Sequence variants of a nanobody designed against a nuclear transport factor 2-like protein

The starting design is a 118-residue nanobody (VHH) that sits against a eukaryotic nuclear transport factor 2-like protein, mainly through its CDR3 loop. All structures here are computer models, and the effects on binding are predicted from them rather than measured.

Target sequence: MDPDAVSKAFVEHYYSTFDANRPGLANLYQDSSMLTFEGQKIQGSQAITAKLNSLPFQQCQHHISTVDCQPSGTGGMLVFVSGTLQLAGEQHALKFSQMFHLMPTPQQSFYVQNDIFRLNYA

Starting design: EVQLVESGGGLVQPGGSLTLSCAASGFTFSSYGMAWYRQAPGKKRELVAGVSVGGSTNYMDSVKGRFTISRDNAKNSVYLQMNSLRAEDTAVYYCAATVFDIQIPVYWGQGTLVTVSS

Predicted starting complex, target first:
Amino acid sequence: MDPDAVSKAFVEHYYSTFDANRPGLANLYQDSSMLTFEGQKIQGSQAITAKLNSLPFQQCQHHISTVDCQPSGTGGMLVFVSGTLQLAGEQHALKFSQMFHLMPTPQQSFYVQNDIFRLNYA
Amino acid sequence: EVQLVESGGGLVQPGGSLTLSCAASGFTFSSYGMAWYRQAPGKKRELVAGVSVGGSTNYMDSVKGRFTISRDNAKNSVYLQMNSLRAEDTAVYYCAATVFDIQIPVYWGQGTLVTVSS
Repeated sequence: MDPDAVSKAFVEHYYSTFDANRPGLANLYQDSSMLTFEGQKIQGSQAITAKLNSLPFQQCQHHISTVDCQPSGTGGMLVFVSGTLQLAGEQHALKFSQMFHLMPTPQQSFYVQNDIFRLNYA
Repeated sequence: EVQLVESGGGLVQPGGSLTLSCAASGFTFSSYGMAWYRQAPGKKRELVAGVSVGGSTNYMDSVKGRFTISRDNAKNSVYLQMNSLRAEDTAVYYCAATVFDIQIPVYWGQGTLVTVSS
């Protein structure tokens, strides 16, 4: 496993899917997954996907500034992302940070076990 | 160093067959899904077929029944058997190693050209 290559590929896929086909994100989560979105805790693939699809971001574009990756102690990967989110019709982009914990599956692939999203107001 | 090397491309008449091969090195092959993508001139690269770590296969609609993907973990190789070829199958074919089942390509080959022409 090459954590840097996997993390880069994951980040590119996640945000391109979010921006172009948000319902497609469902395949990245499982029933054990948890999202914290601006402090709201949401458990499970269906609830997480429903939350993301309900966001008032009809047309948006993520621009990624940084990606950091560390292996976790359970064979997974921690991925920390910073960037900006441009919403259609808005003059100024929003700054954000997001952390993903990617965990291995029995089929030796990955899924998003933990997901934390914050808008950065400074 | 990770390498994916495609072979088996060439010129073939409509209705013909080709077998594409992809030899992998520099990573633990059995830990990745494998896929074939193709890109025709002026078009976006598209998924043609994939095979998961567990052996489950997936195909784009236009190739179902004509193409077969298979993998051989002992030889670190993935294959695409292409039968009943059509002019629309003309493209550069790329081998990819994937994560999140077959959803996310991580490593790419350089490609092999398939031309279907009468």

Numbering is sequential along each chain, not by an antibody scheme, and residues belong to the binder unless marked as the target's. In CDR3, V99, I104, V106 and Y107 cover the helical target residues A5, V6, A9, F10 and H13. F100 nestles among target F10, L28, L102, F110 and Y111, and both F100 and D101 make backbone hydrogen bonds to target S109. In CDR2, V53 rests on target Q108.

V53Y/V106E is predicted to be severely damaging. The valines lay against target Q108 and target A5 and A9, respectively, and the mutant cannot be placed with confidence. A charged glutamate would plausibly suit those alanines poorly, although the bulky tyrosine may also contribute.

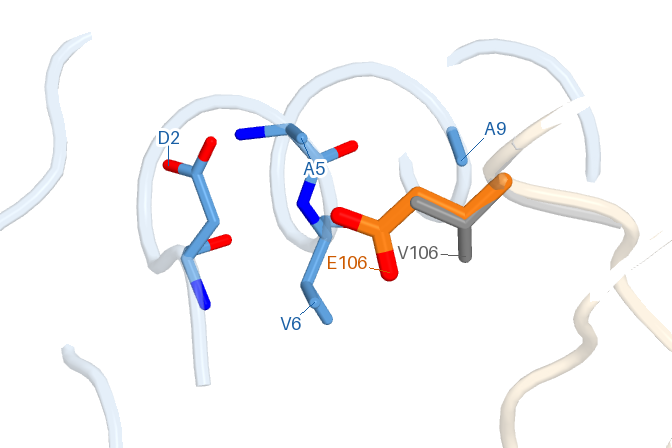
V106E laid onto the parent pose near target D2, A5, V6 and A9, with the old side chain gray, the new one orange and target residues blue. Throughout, dashed lines are the polar contacts of just the one model drawn; a bond that most other predictions lack is treated as absent in the text.

With S31G/D101R, the modelled interaction gets much weaker. S31 in CDR1 only grazed target Q108, while D101 bonded to target S109. No reliable pose remains, so the charge reversal cannot be separated from the added flexibility of glycine.

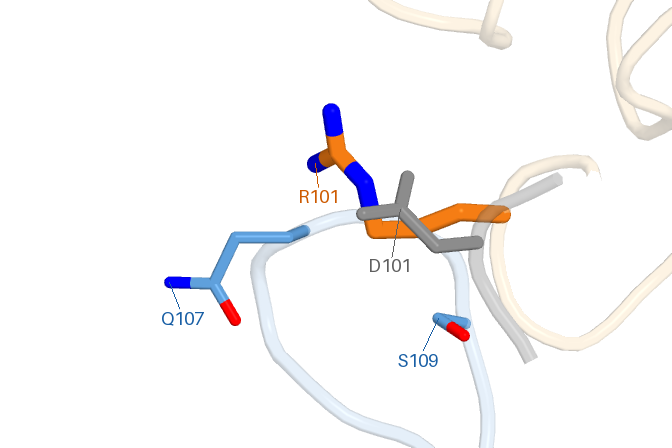
D101R beside target Q107 and S109.

S31T/V53L is predicted to be advantageous and becomes the parent sequence. The longer leucine reaches target Q107 as well as Q108, whereas T31 only brushes target M1 and Q108. Broader CDR2 packing is the likelier explanation, though neither mutation is tested alone.

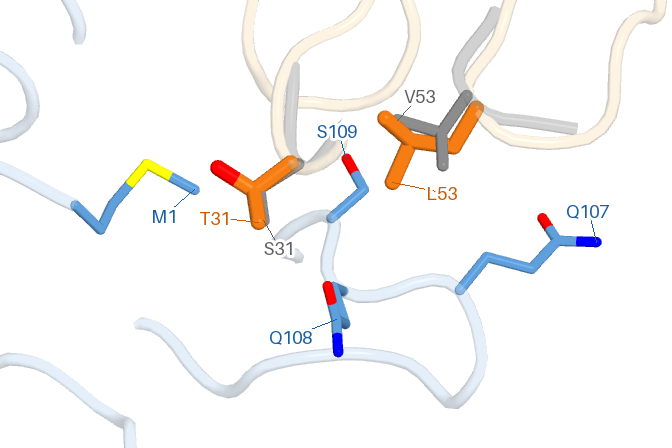
S31T/V53L with target M1, Q107, Q108 and S109.

T31S/Y32A gives a predicted gain and is carried forward, leaving Y32A/V53L as the parent sequence. Position 31 returns to serine, and A32 gives up most of the tyrosine's contact with target M1. V106 and Y107 now pack against that methionine, and V99 reaches target F110, suggesting that a smaller CDR1 lets CDR3 settle closer.

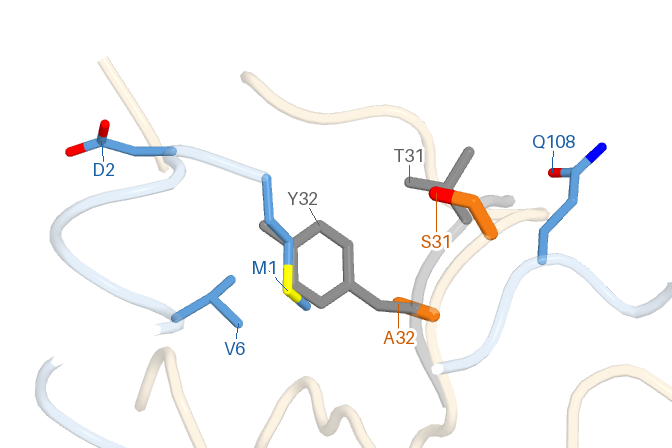
T31S/Y32A with target M1, D2, V6 and Q108.

S31L/D101N is expected to be a far weaker binder. The parent's light contact from S31 to target Q108 and bond from D101 to target S109 give way to an uncertain placement. Asparagine could in principle keep a backbone bond, so the contacts do not explain the loss.

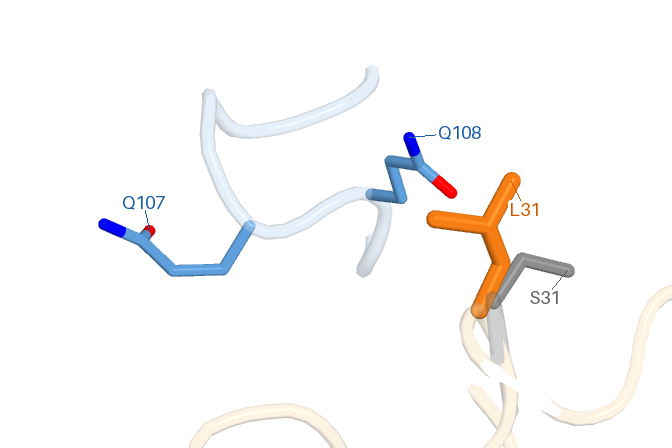
S31L laid onto the parent pose near target Q107 and Q108.

S30F/Y107V brings a large predicted loss. Position 30 in CDR1 skims target Q108 before and after. V107 still meets target M1 but lacks the tyrosine's packing against target A5 and its hydrogen bond to the backbone of target D2, which probably accounts for the damage.

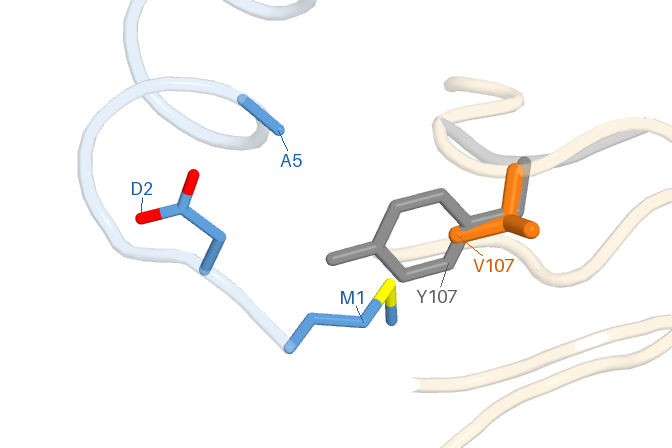
Y107V with target M1, D2 and A5.

S31R/L53A is predicted to be tolerated, with little change, and the parent sequence is kept. R31 finds no steady partner, and A53 retains only a glancing contact with target Q107. The leucine's packing against target Q107 and Q108 thus seems dispensable in this combination.

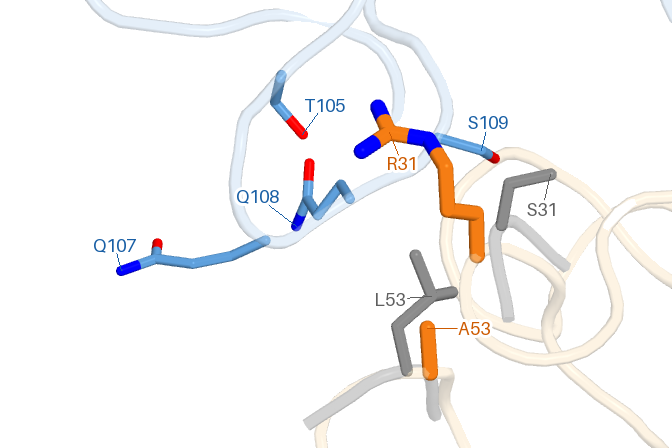
S31R/L53A with target T105, Q107, Q108 and S109.

For L53V/T98L, the modelled interaction gets far weaker. L53 lay along target Q107 and Q108, T98 in CDR3 scarcely reached target M1, and the mutant has no dependable pose. Because the starting design docks with valine at 53, suspicion falls on T98L, perhaps through a change in loop shape.

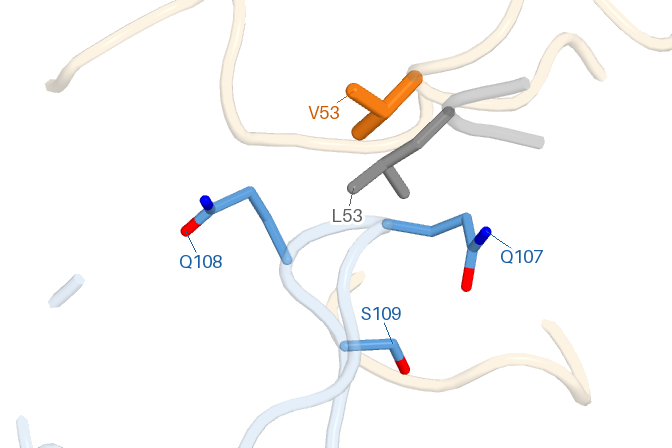
L53V beside target Q107, Q108 and S109.

F100Y is predicted to be highly damaging. The tyrosine keeps target L28 and F110 and bonds to the backbone of target N27, but loses target F10, L102, Y111 and V112. D101 also loses its bond to target S109. The added hydroxyl apparently keeps the ring from seating in this largely nonpolar pocket.

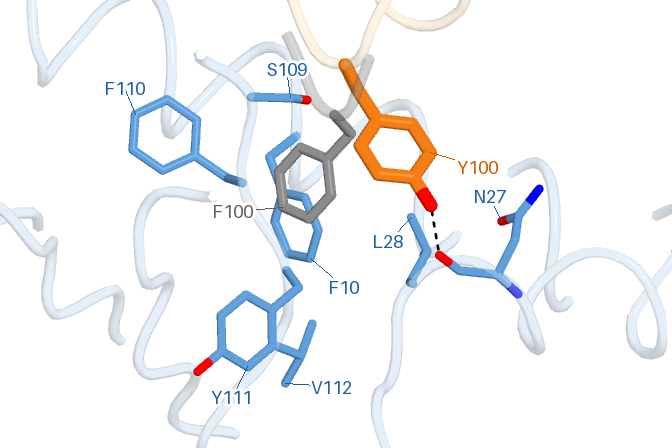
F100Y among target F10, N27, L28, F110, Y111 and V112.

F100N is expected to be a stronger binder and joins the parent sequence. Asparagine gives up the aromatic packing, keeps the backbone bond to target S109 and adds a hydrogen bond to the backbone of target Q107. A32 gains packing against target M1, and I102 against target F110. V99 trades target M1 and V6 for target S109, to which D101 no longer bonds. The new polar contact and rearranged loop appear to outweigh the vacated pocket.

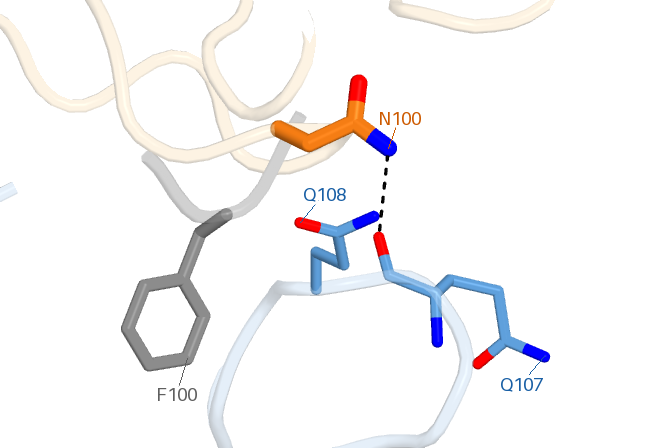
F100N near target Q107 and Q108, with the previous binder laid onto the new pose.

Y107W produces a large predicted loss. The tyrosine lay against target M1 and A5 and bonded to the backbone of target D2, whereas the mutant finds no convincing placement. Tryptophan is larger and has no hydroxyl, so it probably cannot reproduce that geometry.

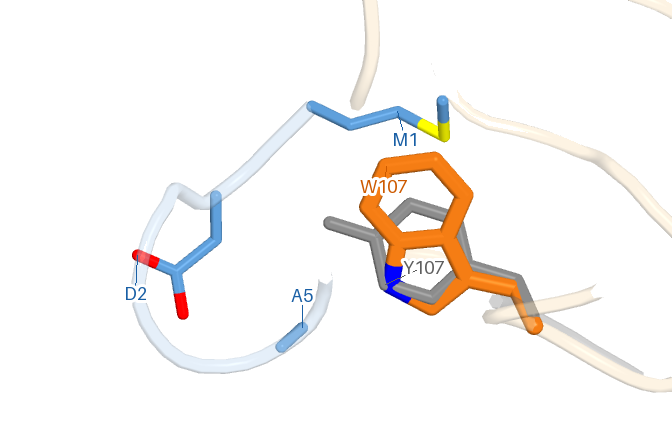
Y107W laid onto the parent pose near target M1, D2 and A5.

V99L makes the modelled interaction much weaker. Leucine keeps target F110 and exchanges target S109 for target V6. Meanwhile N100 loses its backbone bond to target S109, and A32 and I102 lose their packing. The longer side chain seems to push the loop away from the target strand.

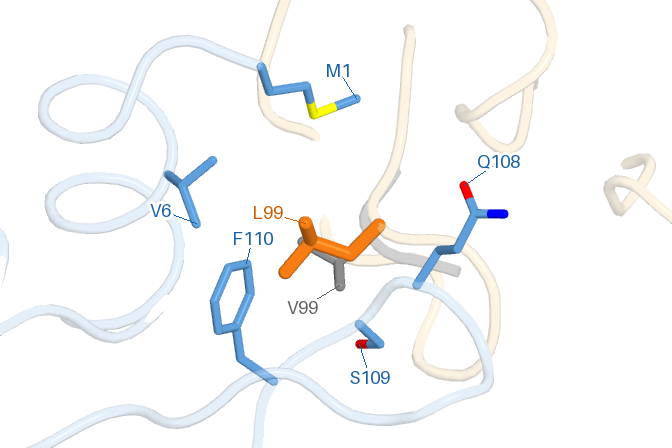
V99L with target M1, V6, Q108, S109 and F110.

A97V/V106L is predicted to be very damaging. A97 lay just within reach of target M1, and V106 fitted against target M1, A5, V6 and A9. The mutant cannot be positioned reliably. Both mutations add bulk, so crowding is plausible, but either could be responsible.

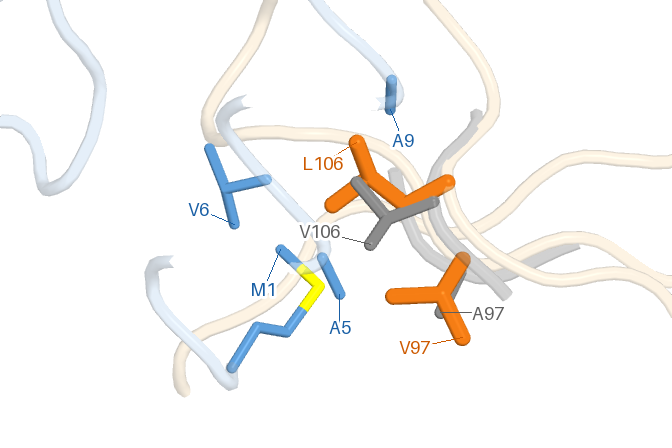
A97V/V106L laid onto the parent pose near target M1, A5, V6 and A9.

L53N/I102L leaves the modelled interaction about unchanged and is not adopted. N53 replaces packing against target Q108 with a hydrogen bond, and L102 touches target L28 in addition to F110. These gains may be offset as A32 withdraws from target M1, and I104 from target F10 and F110.

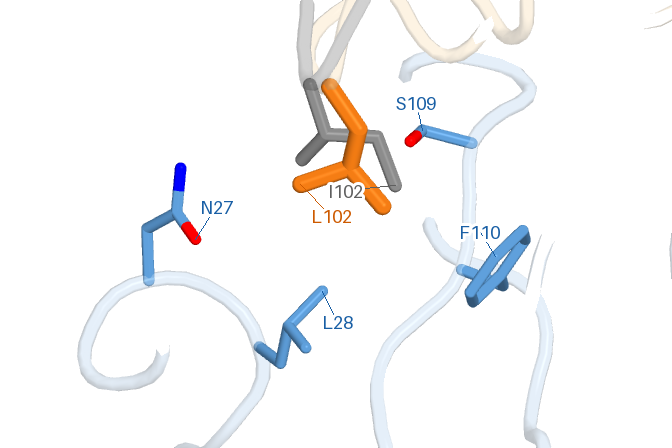
I102L with target N27, L28, S109 and F110.

I102L/Y107S is expected to be a much weaker binder. I102 rested on target F110 and Y107 engaged target M1, D2 and A5, but no trustworthy pose emerges for the mutant. Since I102L was tolerated alongside L53N, removing the tyrosine ring is the more probable cause.

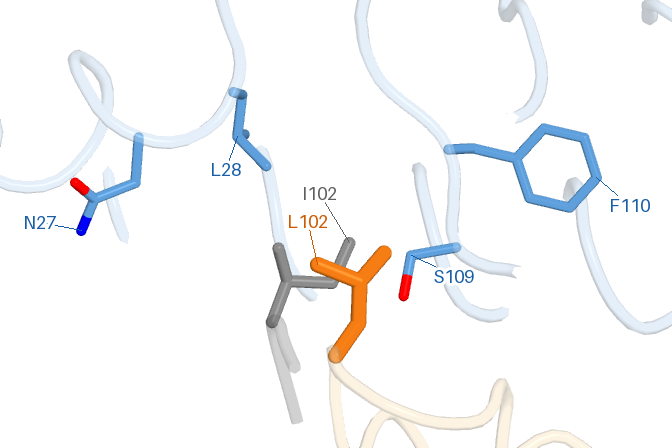
I102L beside target N27, L28, S109 and F110.

T98D/Y107F leads to a large predicted loss. T98 had only marginal contact with target M1, and the mutant's placement is unresolved. Phenylalanine lacks the hydroxyl that presumably bonds to the backbone of target D2, although the new charge at 98 could also be harmful.

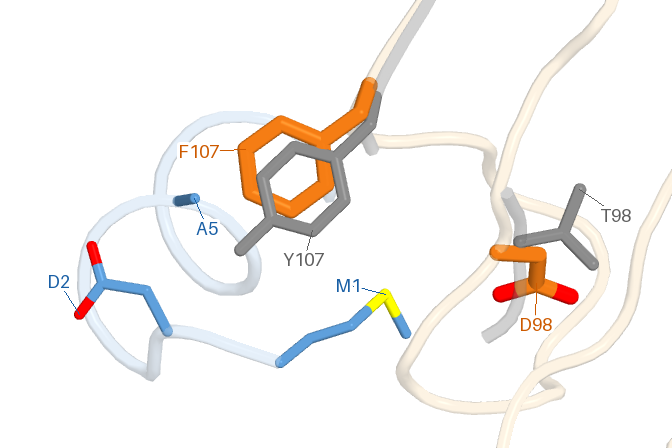
T98D/Y107F laid onto the parent pose near target M1, D2 and A5.

D101V is predicted to be tolerated, without a clear gain, so the parent sequence stands. The aspartate by now only grazes target Q107 and S109, and valine packs against the latter. A negative charge here appears unnecessary once N100 is present.

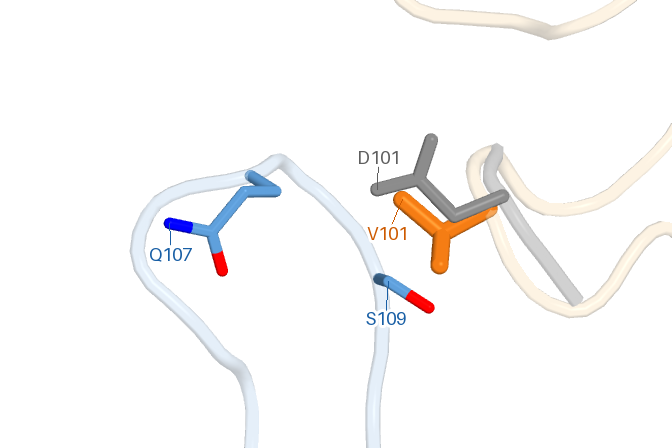
D101V beside target Q107 and S109.

With F27M/I104H, the modelled interaction becomes far weaker. F27 in CDR1 hardly met target M1, whereas I104 sat among target A9, F10, H13 and F110. The mutant has no well-defined pose. A polar histidine likely suits this patch poorly, though F27M may also disturb CDR1.

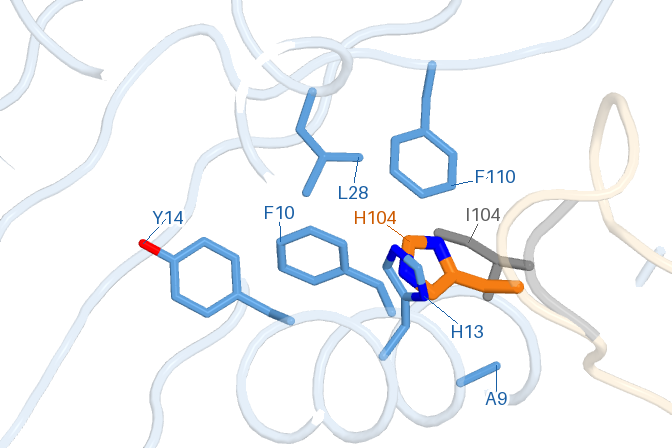
I104H laid onto the parent pose near target A9, F10, H13 and F110.

I104S is predicted to be severely damaging. The isoleucine bridged the target helix and target F110, and without it the binder cannot be confidently docked. Small, polar serine presumably leaves this hydrophobic surface unfilled.

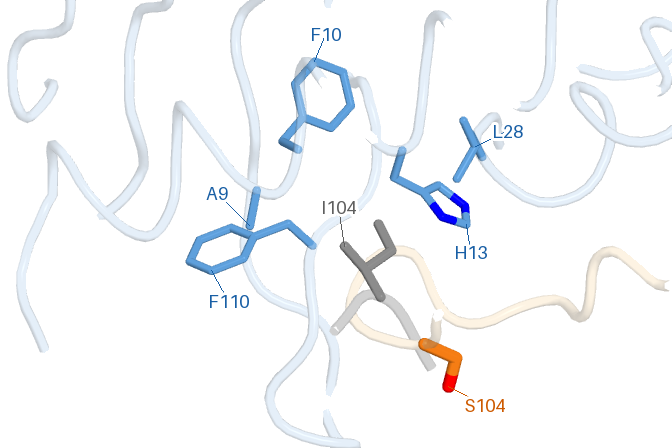
I104S with target A9, F10, H13, L28 and F110.

The best design in the series carries Y32A/V53L/F100N. Its modelled interface is confident, and it is expected to be a far stronger binder than the starting design.

Final design: EVQLVESGGGLVQPGGSLTLSCAASGFTFSSAGMAWYRQAPGKKRELVAGVSLGGSTNYMDSVKGRFTISRDNAKNSVYLQMNSLRAEDTAVYYCAATVNDIQIPVYWGQGTLVTVSS

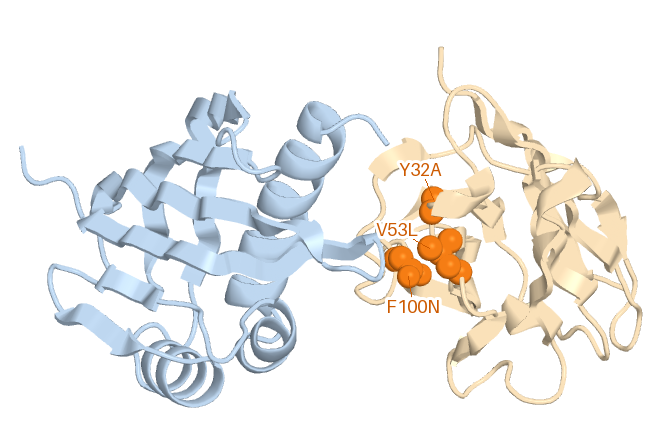
The final complex, with the target pale blue, the binder pale orange and side chains that differ from the start as orange spheres.

The predictions favor a CDR3 that covers the target's N-terminal helix and reaches target Q107 to F110. They favor hydrophobic isoleucine at 104, compact valines at 99 and 106, and tyrosine at 107, which combines packing with a hydrogen bond to target D2. The evidence for V106 comes only from double mutants. At 100, a small amide that bonds to the target backbone is preferred over phenylalanine, despite the ring's more extensive contacts.

Outside CDR3, the predictions lean toward a small residue at 32 and leucine at 53, although alanine and asparagine at 53 are tolerated in paired mutations. Positions 31, 101 and 102 accept some changes, depending on context. The models argue against tyrosine at 100, leucine at 99, polar residues at 104 and every tested replacement of Y107, and less directly against added bulk or charge at 98 and 106.